Engineer: The target is a YbaB/EbfC family nucleoid-associated protein from Mycobacteroides abscessus. Its sequence is: MSFQGSADGFDIEGMLADLKEFQESVARSTQGMALETADAWSRDEMTHVWVNAQGIVVQVEFDEDLFRSARPSEIAQSIVDASQAAASAVRERVQRFQSDLWKQVADLGGSAIGPLTDIEELRSVQPDVPLSPPGSRERERLAEELTQTSTTDAANEDWDITITDQRG

The starting design is an 82-residue minibinder: QLSSSANLNLIIILILALMIAIFKVEAAIEKAKDELEDDGDEEIEEFIKRLEKILKKLLKELKKEIKKYLKAIKKAMEEAEQ

Computed backbone of the complex, before any changes:
């Protein structure tokens, strides 16, 4: 006489418990991550910036000597430098959090998720939103990639309508 | 960034976890059905019915997460247009 517990193979009840624990852990950890802040110094160590989980600046501190010795353009660059570093820091924290969750999903599935691990690799090649300023080489490269992927649509702007444009 | 893009990634992770659970339950049902054809055991029939109820519940949860994903995509597209 044997009952149908988990004695004879795959443990359905154990797997469902692991799934439920994972779902709850994601909910708790996401709430915690949403409250995270990150901070960074500019390379000149004159500007200190804090950002929230979205990368939005929520606090700035300056070394008093910055305004005594630096030109406005140097102050602006210091602020941008610190802001980019802080935004990158919070982005890295979110990425590590997501990578850990992907690892937990992989452990949950075992051999069953072989094709699904390819999806994770494909996501890693997708570009993040660039942090670089307008006109940067990075943004120019990304814009060129978009033009190449849509060149088959051909720019058909001025195909048949003749409108006299006198707005000088 | 727990904005629209970070939220999308988390929903995809949860969808994947549900798909894994569904796959494993479906495999267990198929194995149990093979045993039922050989023996006709009433306990196996009850086990299959229990697994089918679990499967329906998981599919309902999966549908709910997919709806959240579609809603999050619409929100992310609207923010990009701003």
């Amino acid at each position: 006489m044997s009952f149908q517990g988990s004695a004879d193979g795959f443990d359905i009840e154990g797997m469902l418990a692991d799934l439920k624990e994972f779902q709850e852990s994601v909910a708790r950890s996401t709430q915690g991550m949403a409250l995270e802040t990150a901070d960074a110094w500019s390379r000149d160590e004159m500007t200190h910036v804090w950002v929230n989980a979205q990368g939005i600046v929520v606090q700035v501190e300056f070394d008093e000597d910055l305004f005594r010795s630096a030109r406005p353009s140097e102050i602006a660059q210091s602020i941008v430098d610190a802001s980019q570093a802080a935004a990158s820091a919070v982005r890295e924290r979110v990425q590590r959090f997501q990578s850990d969750l992907w690892k937990q999903v992989a452990d949950l599935g075992g051999s069953a998720i072989g094709p699904l691990t390819d999806i994770e690799e494909l996501r890693s090649v997708q570009p993040d939103v660039p942090l670089s300023p307008p006109g940067s080489r990075e943004r120019e490269r990304l814009a060129e990639e978009l033009t190449q992927t849509s060149t088959t649509d051909a720019a058909n702007e001025d195909w048949d309508i003749t409108i006299t444009d006198q707005r000088g | 960034q727990l904005s629209s893009s970070a939220n999308l990634n988390l929903i995809i992770i949860l969808i994947l976890a549900l798909m894994i659970a569904i796959f494993k339950v479906e495999a267990a049902i198929e194995k149990a059905k093979d045993e039922l054809e050989d023996d006709g055991d009433e306990e196996i029939e009850e086990f299959i019915k229990r697994l089918e109820k679990i499967l329906k519940k998981l599919l309902k949860e999966l549908k709910k997460e997919i709806k959240k994903y579609l809603k999050a995509i619409k929100k992310a597209m609207e923010e990009a247009e701003q």

Where does it sit?

Analyst: On a largely helical, hydrophobic surface. The binder's first helix lies along target residues including Phe22, Phe97, Leu101, Trp102 and Val105, while its second helix meets target Ile12, Glu13 and Leu16. Every structure and binding outcome discussed here is computed, not measured.

Engineer: The first trial is A6V. Binder Ala6, early in the first helix, only grazes target Val94 and Gln98. How does valine fare?

Analyst: It comes out ahead in the prediction and becomes the running best. Val6 rests against both target residues, the binder shifts, and binder Gln1 gains a backbone hydrogen bond to target Gln54. The extra methyl groups probably fill space that alanine leaves open.

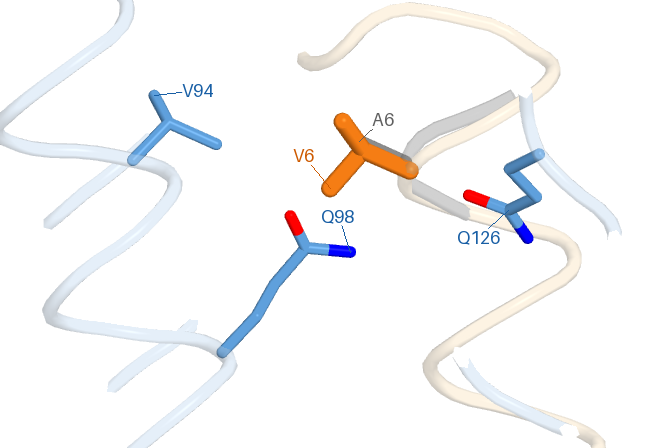
A6V beside target Val94, Gln98 and Gln126, with the old side chain gray, the new one orange and target residues blue. The close-ups each come from a single predicted structure, whose polar contacts are dashed; only those that persist from model to model count as bonds in the text.

Engineer: Q1Y replaces that Gln1, in the binder's opening loop next to target Gln54. What happens?

Analyst: The variant falls far behind in the prediction, so glutamine stays. No reliable placement of the binder emerges, leaving no new contacts to interpret. Tyrosine may fit poorly here, but that is only a guess.

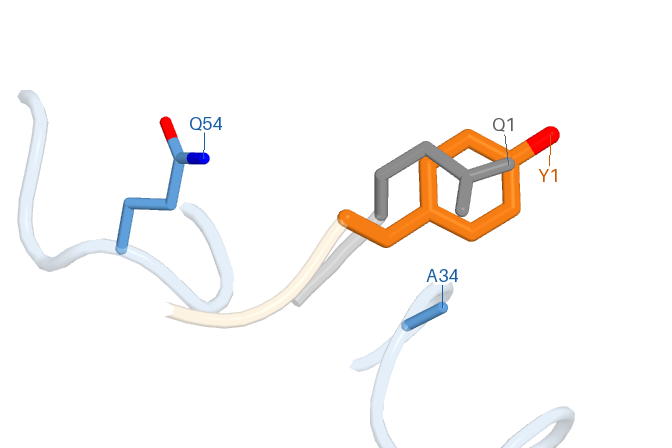
Q1Y with target Ala34 and Gln54.

Engineer: What about R50N? Binder Arg50, in the second helix, pairs with target Glu13 in the starting design but has no consistent partner in the running best.

Analyst: It comes out behind, and arginine is kept. Asn50 finds no consistent partner either, and the first helix even gains some packing, so the contacts don't explain the loss. A positive charge near target Glu13 may help without a persistent salt bridge.

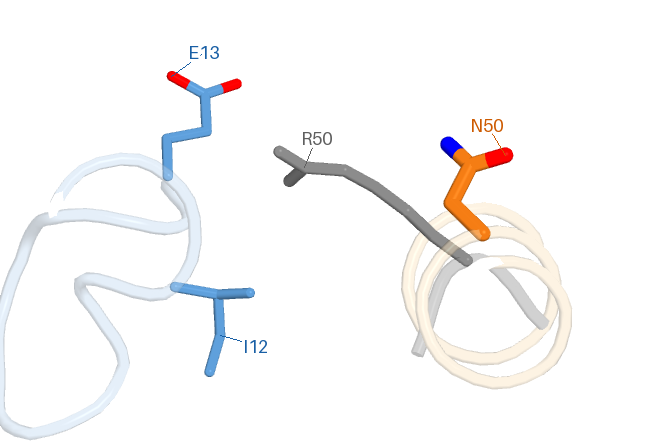
R50N with target Ile12 and Glu13.

Engineer: L10V shortens binder Leu10, which lies against target Thr30 from the first helix. How does that compare?

Analyst: The prediction puts it ahead, so L10V joins A6V in the running best. Val10 meets target Phe97, and the binder shifts, bringing its Val25 and Ala28 against target Ile12. The shorter side chain plausibly lets the whole helix settle differently.

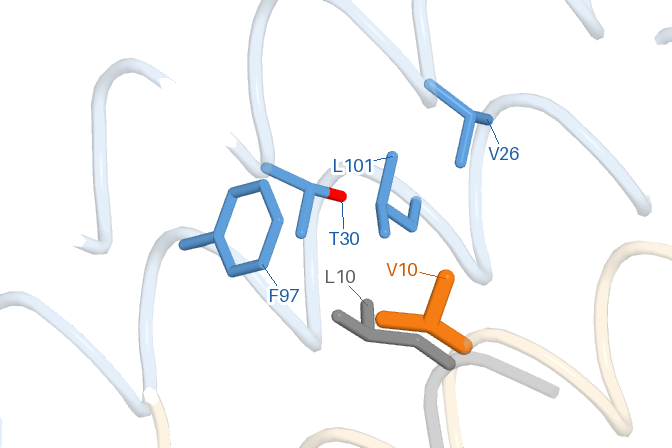
L10V among target Val26, Thr30, Phe97 and Leu101.

Engineer: Next is L2D/N9A/A32D/E61K. Binder Leu2, in the loop, contacts target Met33 and Ala34. The binder's first-helix Asn9 and Ala32 brush target Gln98 and Phe10 respectively, and its second-helix Glu61 hydrogen-bonds to target Gln23.

Analyst: That set comes out far behind in the prediction and is dropped. The binder has no dependable position on the target. Placing a charge against nonpolar Met33 and Ala34 of the target could be costly, as could reversing the charge at binder position 61, but no single change can be blamed.

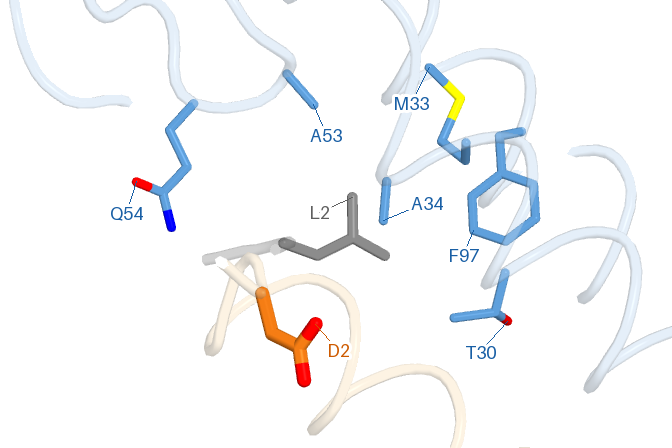
L2D, with the variant laid onto the earlier design's pose, near target Thr30, Met33, Ala34, Ala53, Gln54 and Phe97.

Engineer: F23Y adds a hydroxyl to binder Phe23, a first-helix residue touching target Ala112. Does it matter?

Analyst: The two designs come out level, and the running best stands. Tyr23 still touches target Ala112, so either ring seems to serve. The hydrogen bond from binder Gln1 to target Gln54 disappears with no evident net cost.

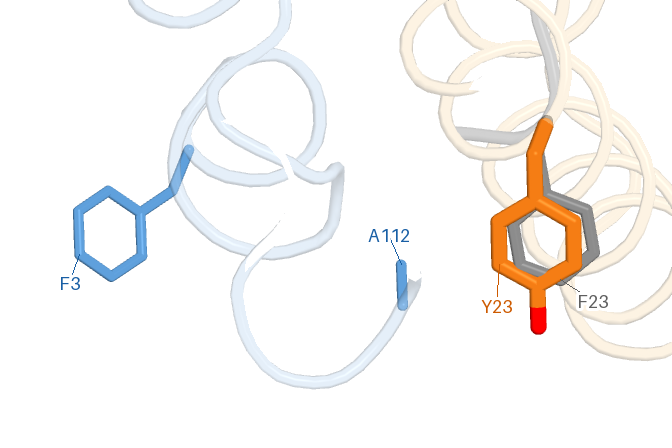
F23Y with target Phe3 and Ala112.

Engineer: S5Y/L58F puts an aromatic ring in each helix. Binder Ser5 sits against target Gln126, and binder Leu58 against target Leu16. What is the result?

Analyst: It lands far behind in the prediction, and neither change is kept. The modelled complex is too uncertain to give contacts. Either larger side chain might crowd an existing contact, but the pair doesn't reveal which.

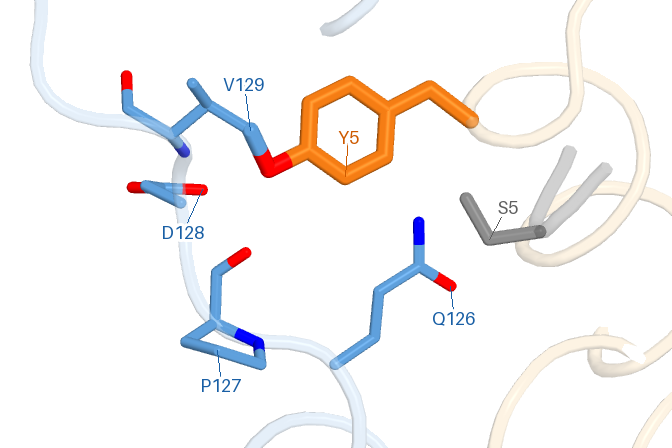
S5Y with target Gln126, Pro127, Asp128 and Val129.

Engineer: And L18N? Binder Leu18, in the first helix, only skims target Leu19 and Gln23.

Analyst: It is about even with the running best, which keeps leucine. Asn18 skims the same target residues. The position probably lies at the rim of the interface, where a polar group can stay in water.

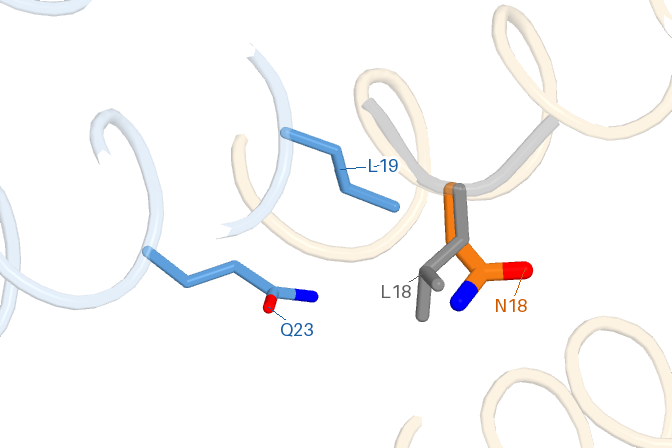
L18N with target Leu19 and Gln23.

Engineer: Q1S returns to the opening loop, where binder Gln1 makes its backbone hydrogen bond to target Gln54. How does serine do?

Analyst: It comes out far behind in the prediction, and Gln1 remains. Ser1 only brushes target Gln54, without the hydrogen bond, and binder Val6 loses its packing against target Gln98. Since both a larger and a smaller residue fare badly, bulk alone is an unlikely cause. Glutamine may help position the loop, but F23Y loses the same bond and stays level, so the contacts don't account for the size of this drop.

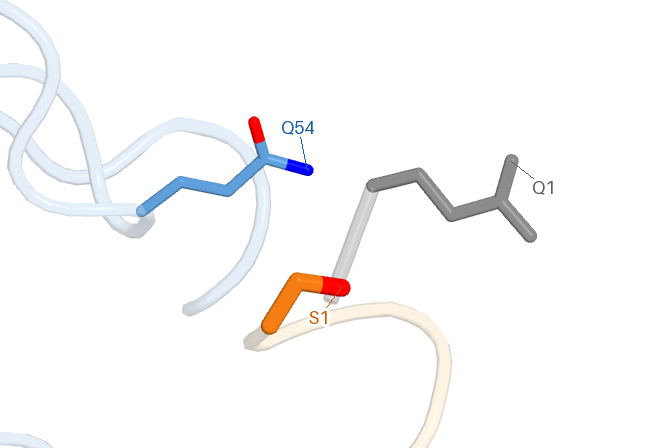
Q1S, with the old binder laid onto the new pose, beside target Gln54.

Engineer: I12A/L16M/A17G/A28E is all in the first helix. Binder Ile12 lightly touches target Trp102, and binder Leu16 leans on target Trp102 and Val105. Binder Ala17 meets target Phe22, and binder Ala28 meets target Ile12.

Analyst: This combination comes out ahead in the prediction, and all four changes carry forward. Binder Ala12 has no lasting contact, Met16 stays on target Trp102, Gly17 grazes target Leu19, Phe22 and Leu108, and Glu28 lies against target Phe10. Elsewhere, binder Val10, Ile20 and Ile54 gain packing with target Thr30, Leu108 and Ile12 respectively. Less bulk at binder positions 12 and 17 may let the helix sit closer, though the credit belongs to the set.

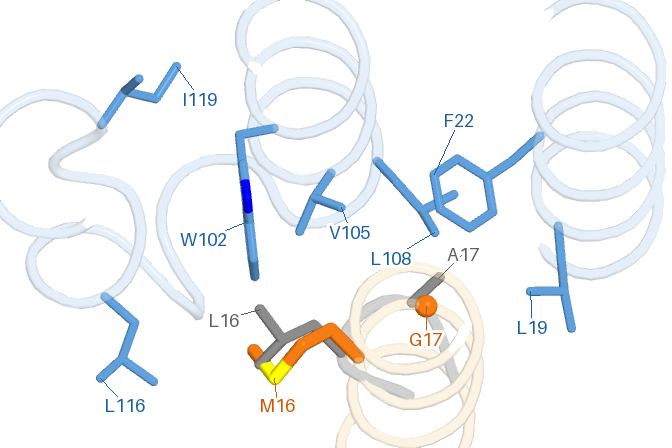
L16M and A17G with target Leu19, Phe22, Trp102, Val105 and Leu108.

Engineer: What about I13V/F47W? Binder Ile13, in the first helix, sits among target Phe22, Leu101, Trp102 and Val105. Binder Phe47, in the second, touches target Phe3.

Analyst: The pair moves ahead in the prediction and enters the running best. Val13 keeps the same hydrophobic neighbors, while Trp47 lies against target Gln4, Phe10 and Ile12. Binder Ala12 now reaches target Trp102, although binder Glu35 comes near target Asp8, another negative charge. The broader tryptophan ring plausibly covers more nonpolar surface, but its effect cannot be separated from the valine's.

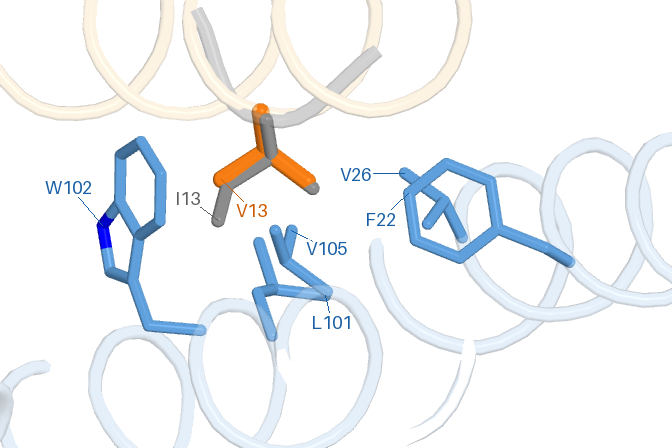
I13V among target Phe22, Val26, Leu101, Trp102 and Val105.

Engineer: M16E/A76Y changes binder Met16, now against target Trp102 and Val105, and binder Ala76, which sits late in the second helix with no regular target partner. What comes of it?

Analyst: It comes out about level, and neither change is adopted. Glu16 rests on target Trp102, Val105 and Leu116, and Tyr76 just reaches target Gln126 and Pro127. Glutamate's methylene groups may supply the packing while its charged tip stays in water.

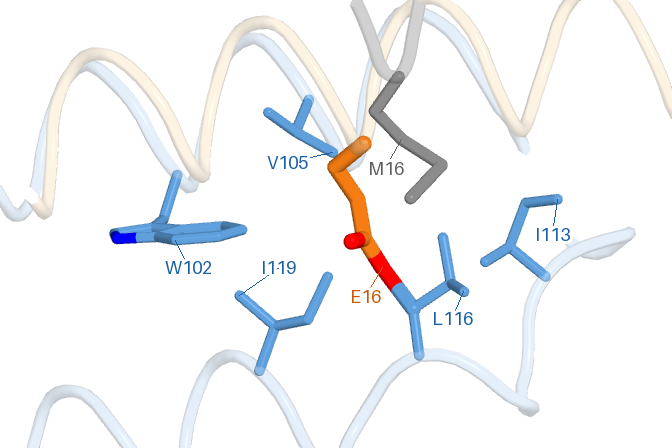
M16E with target Trp102, Val105, Ile113, Leu116 and Ile119.

Engineer: I44V/A76Y pairs the same replacement of Ala76 with a shortening of binder Ile44, a second-helix residue on target Phe3. How does it compare?

Analyst: The prediction is roughly a tie, leaving the running best unchanged. Neither Val44 nor Tyr76 holds a contact with the target, while binder Leu51 picks up target Phe10. The contact with target Phe3 appears either dispensable or offset by that gain.

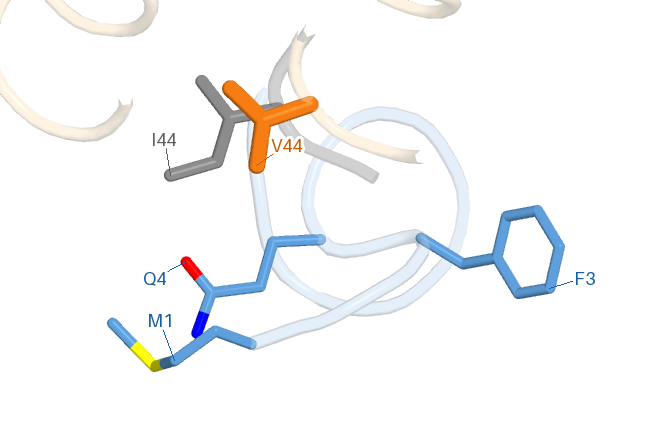
I44V with target Met1, Phe3 and Gln4.

Engineer: And L18D/A76Y? Binder Leu18 still only grazes target Leu19 and Gln23, and binder Ala76 has no consistent partner.

Analyst: That comes out about even, so the running best holds. Asp18 hydrogen-bonds to target Gln23, and Tyr76 skims target Val125 and Pro127. A hydrogen bond at the rim probably gains little because it replaces bonds to water.

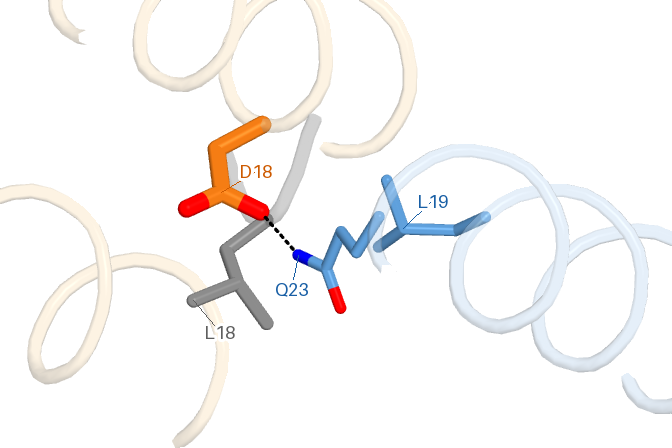
L18D with target Leu19 and Gln23.

Engineer: M16E/L18D puts two acids in the first helix, replacing binder Met16 on target Trp102 and Val105, and binder Leu18 beside target Leu19 and Gln23. What happens?

Analyst: It draws level in the prediction and is not carried forward. Glu16 keeps both of methionine's partners, and Asp18 again hydrogen-bonds to target Gln23. Both positions seem exposed enough to tolerate a charge.

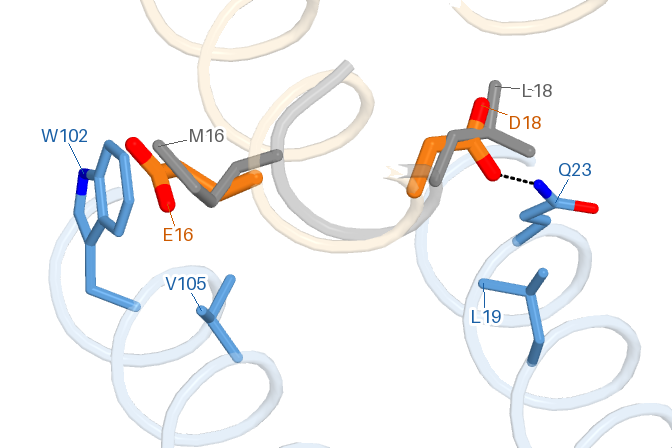
M16E and L18D with target Leu19, Gln23, Trp102 and Val105.

Engineer: Which design is best overall?

Analyst: The one from the I13V/F47W trial, carrying A6V/L10V/I12A/I13V/L16M/A17G/A28E/F47W. It comes out far ahead of the starting design in the prediction, with a confidently modelled interface. Its sequence is: QLSSSVNLNVIAVLIMGLMIAIFKVEAEIEKAKDELEDDGDEEIEEWIKRLEKILKKLLKELKKEIKKYLKAIKKAMEEAEQ

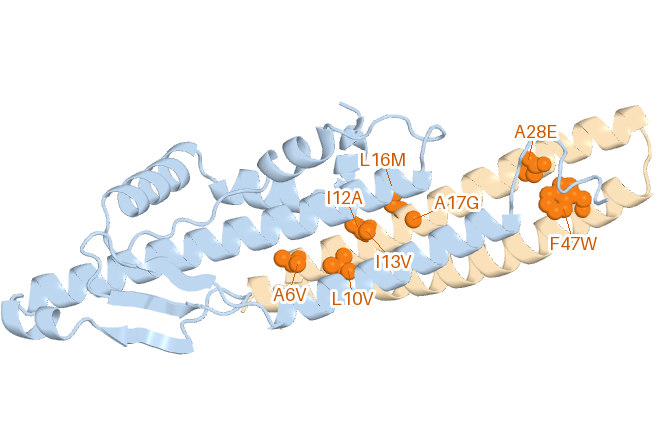
The whole final complex, with the target pale blue, the binder pale orange and the side chains that differ from the start as orange spheres.

Engineer: What does this target want from a binder?

Analyst: The predictions favor a first helix with a compact, nonpolar face. Valine helps individually at binder positions 6 and 10, near target Val94, Phe97 and Thr30. Binder Val13 sits among target Phe22, Leu101, Trp102 and Val105, and binder Leu14 and Ile20 extend that hydrophobic strip. Small residues at binder positions 12 and 17 are favored only as part of a set. Binder Asn9 and Lys24 add hydrogen bonds to target Trp102 and the backbone of target Leu108.

In the second helix, the favored design covers target Phe10, Ile12 and Leu16 with its own Trp47, Leu51 and Ile54, and keeps Arg50 opposite target Glu13. In the opening loop, it keeps Gln1 by target Gln54 and a nonpolar Leu2 on target Met33 and Ala34. Binder positions 16, 18, 23, 44 and 76 tolerate the alternatives tried.

The predictions argue against tyrosine or serine at binder position 1 and asparagine at position 50. They also disfavor the added bulk of S5Y/L58F and the charge-altering set L2D/N9A/A32D/E61K, though the responsible change in each remains unknown.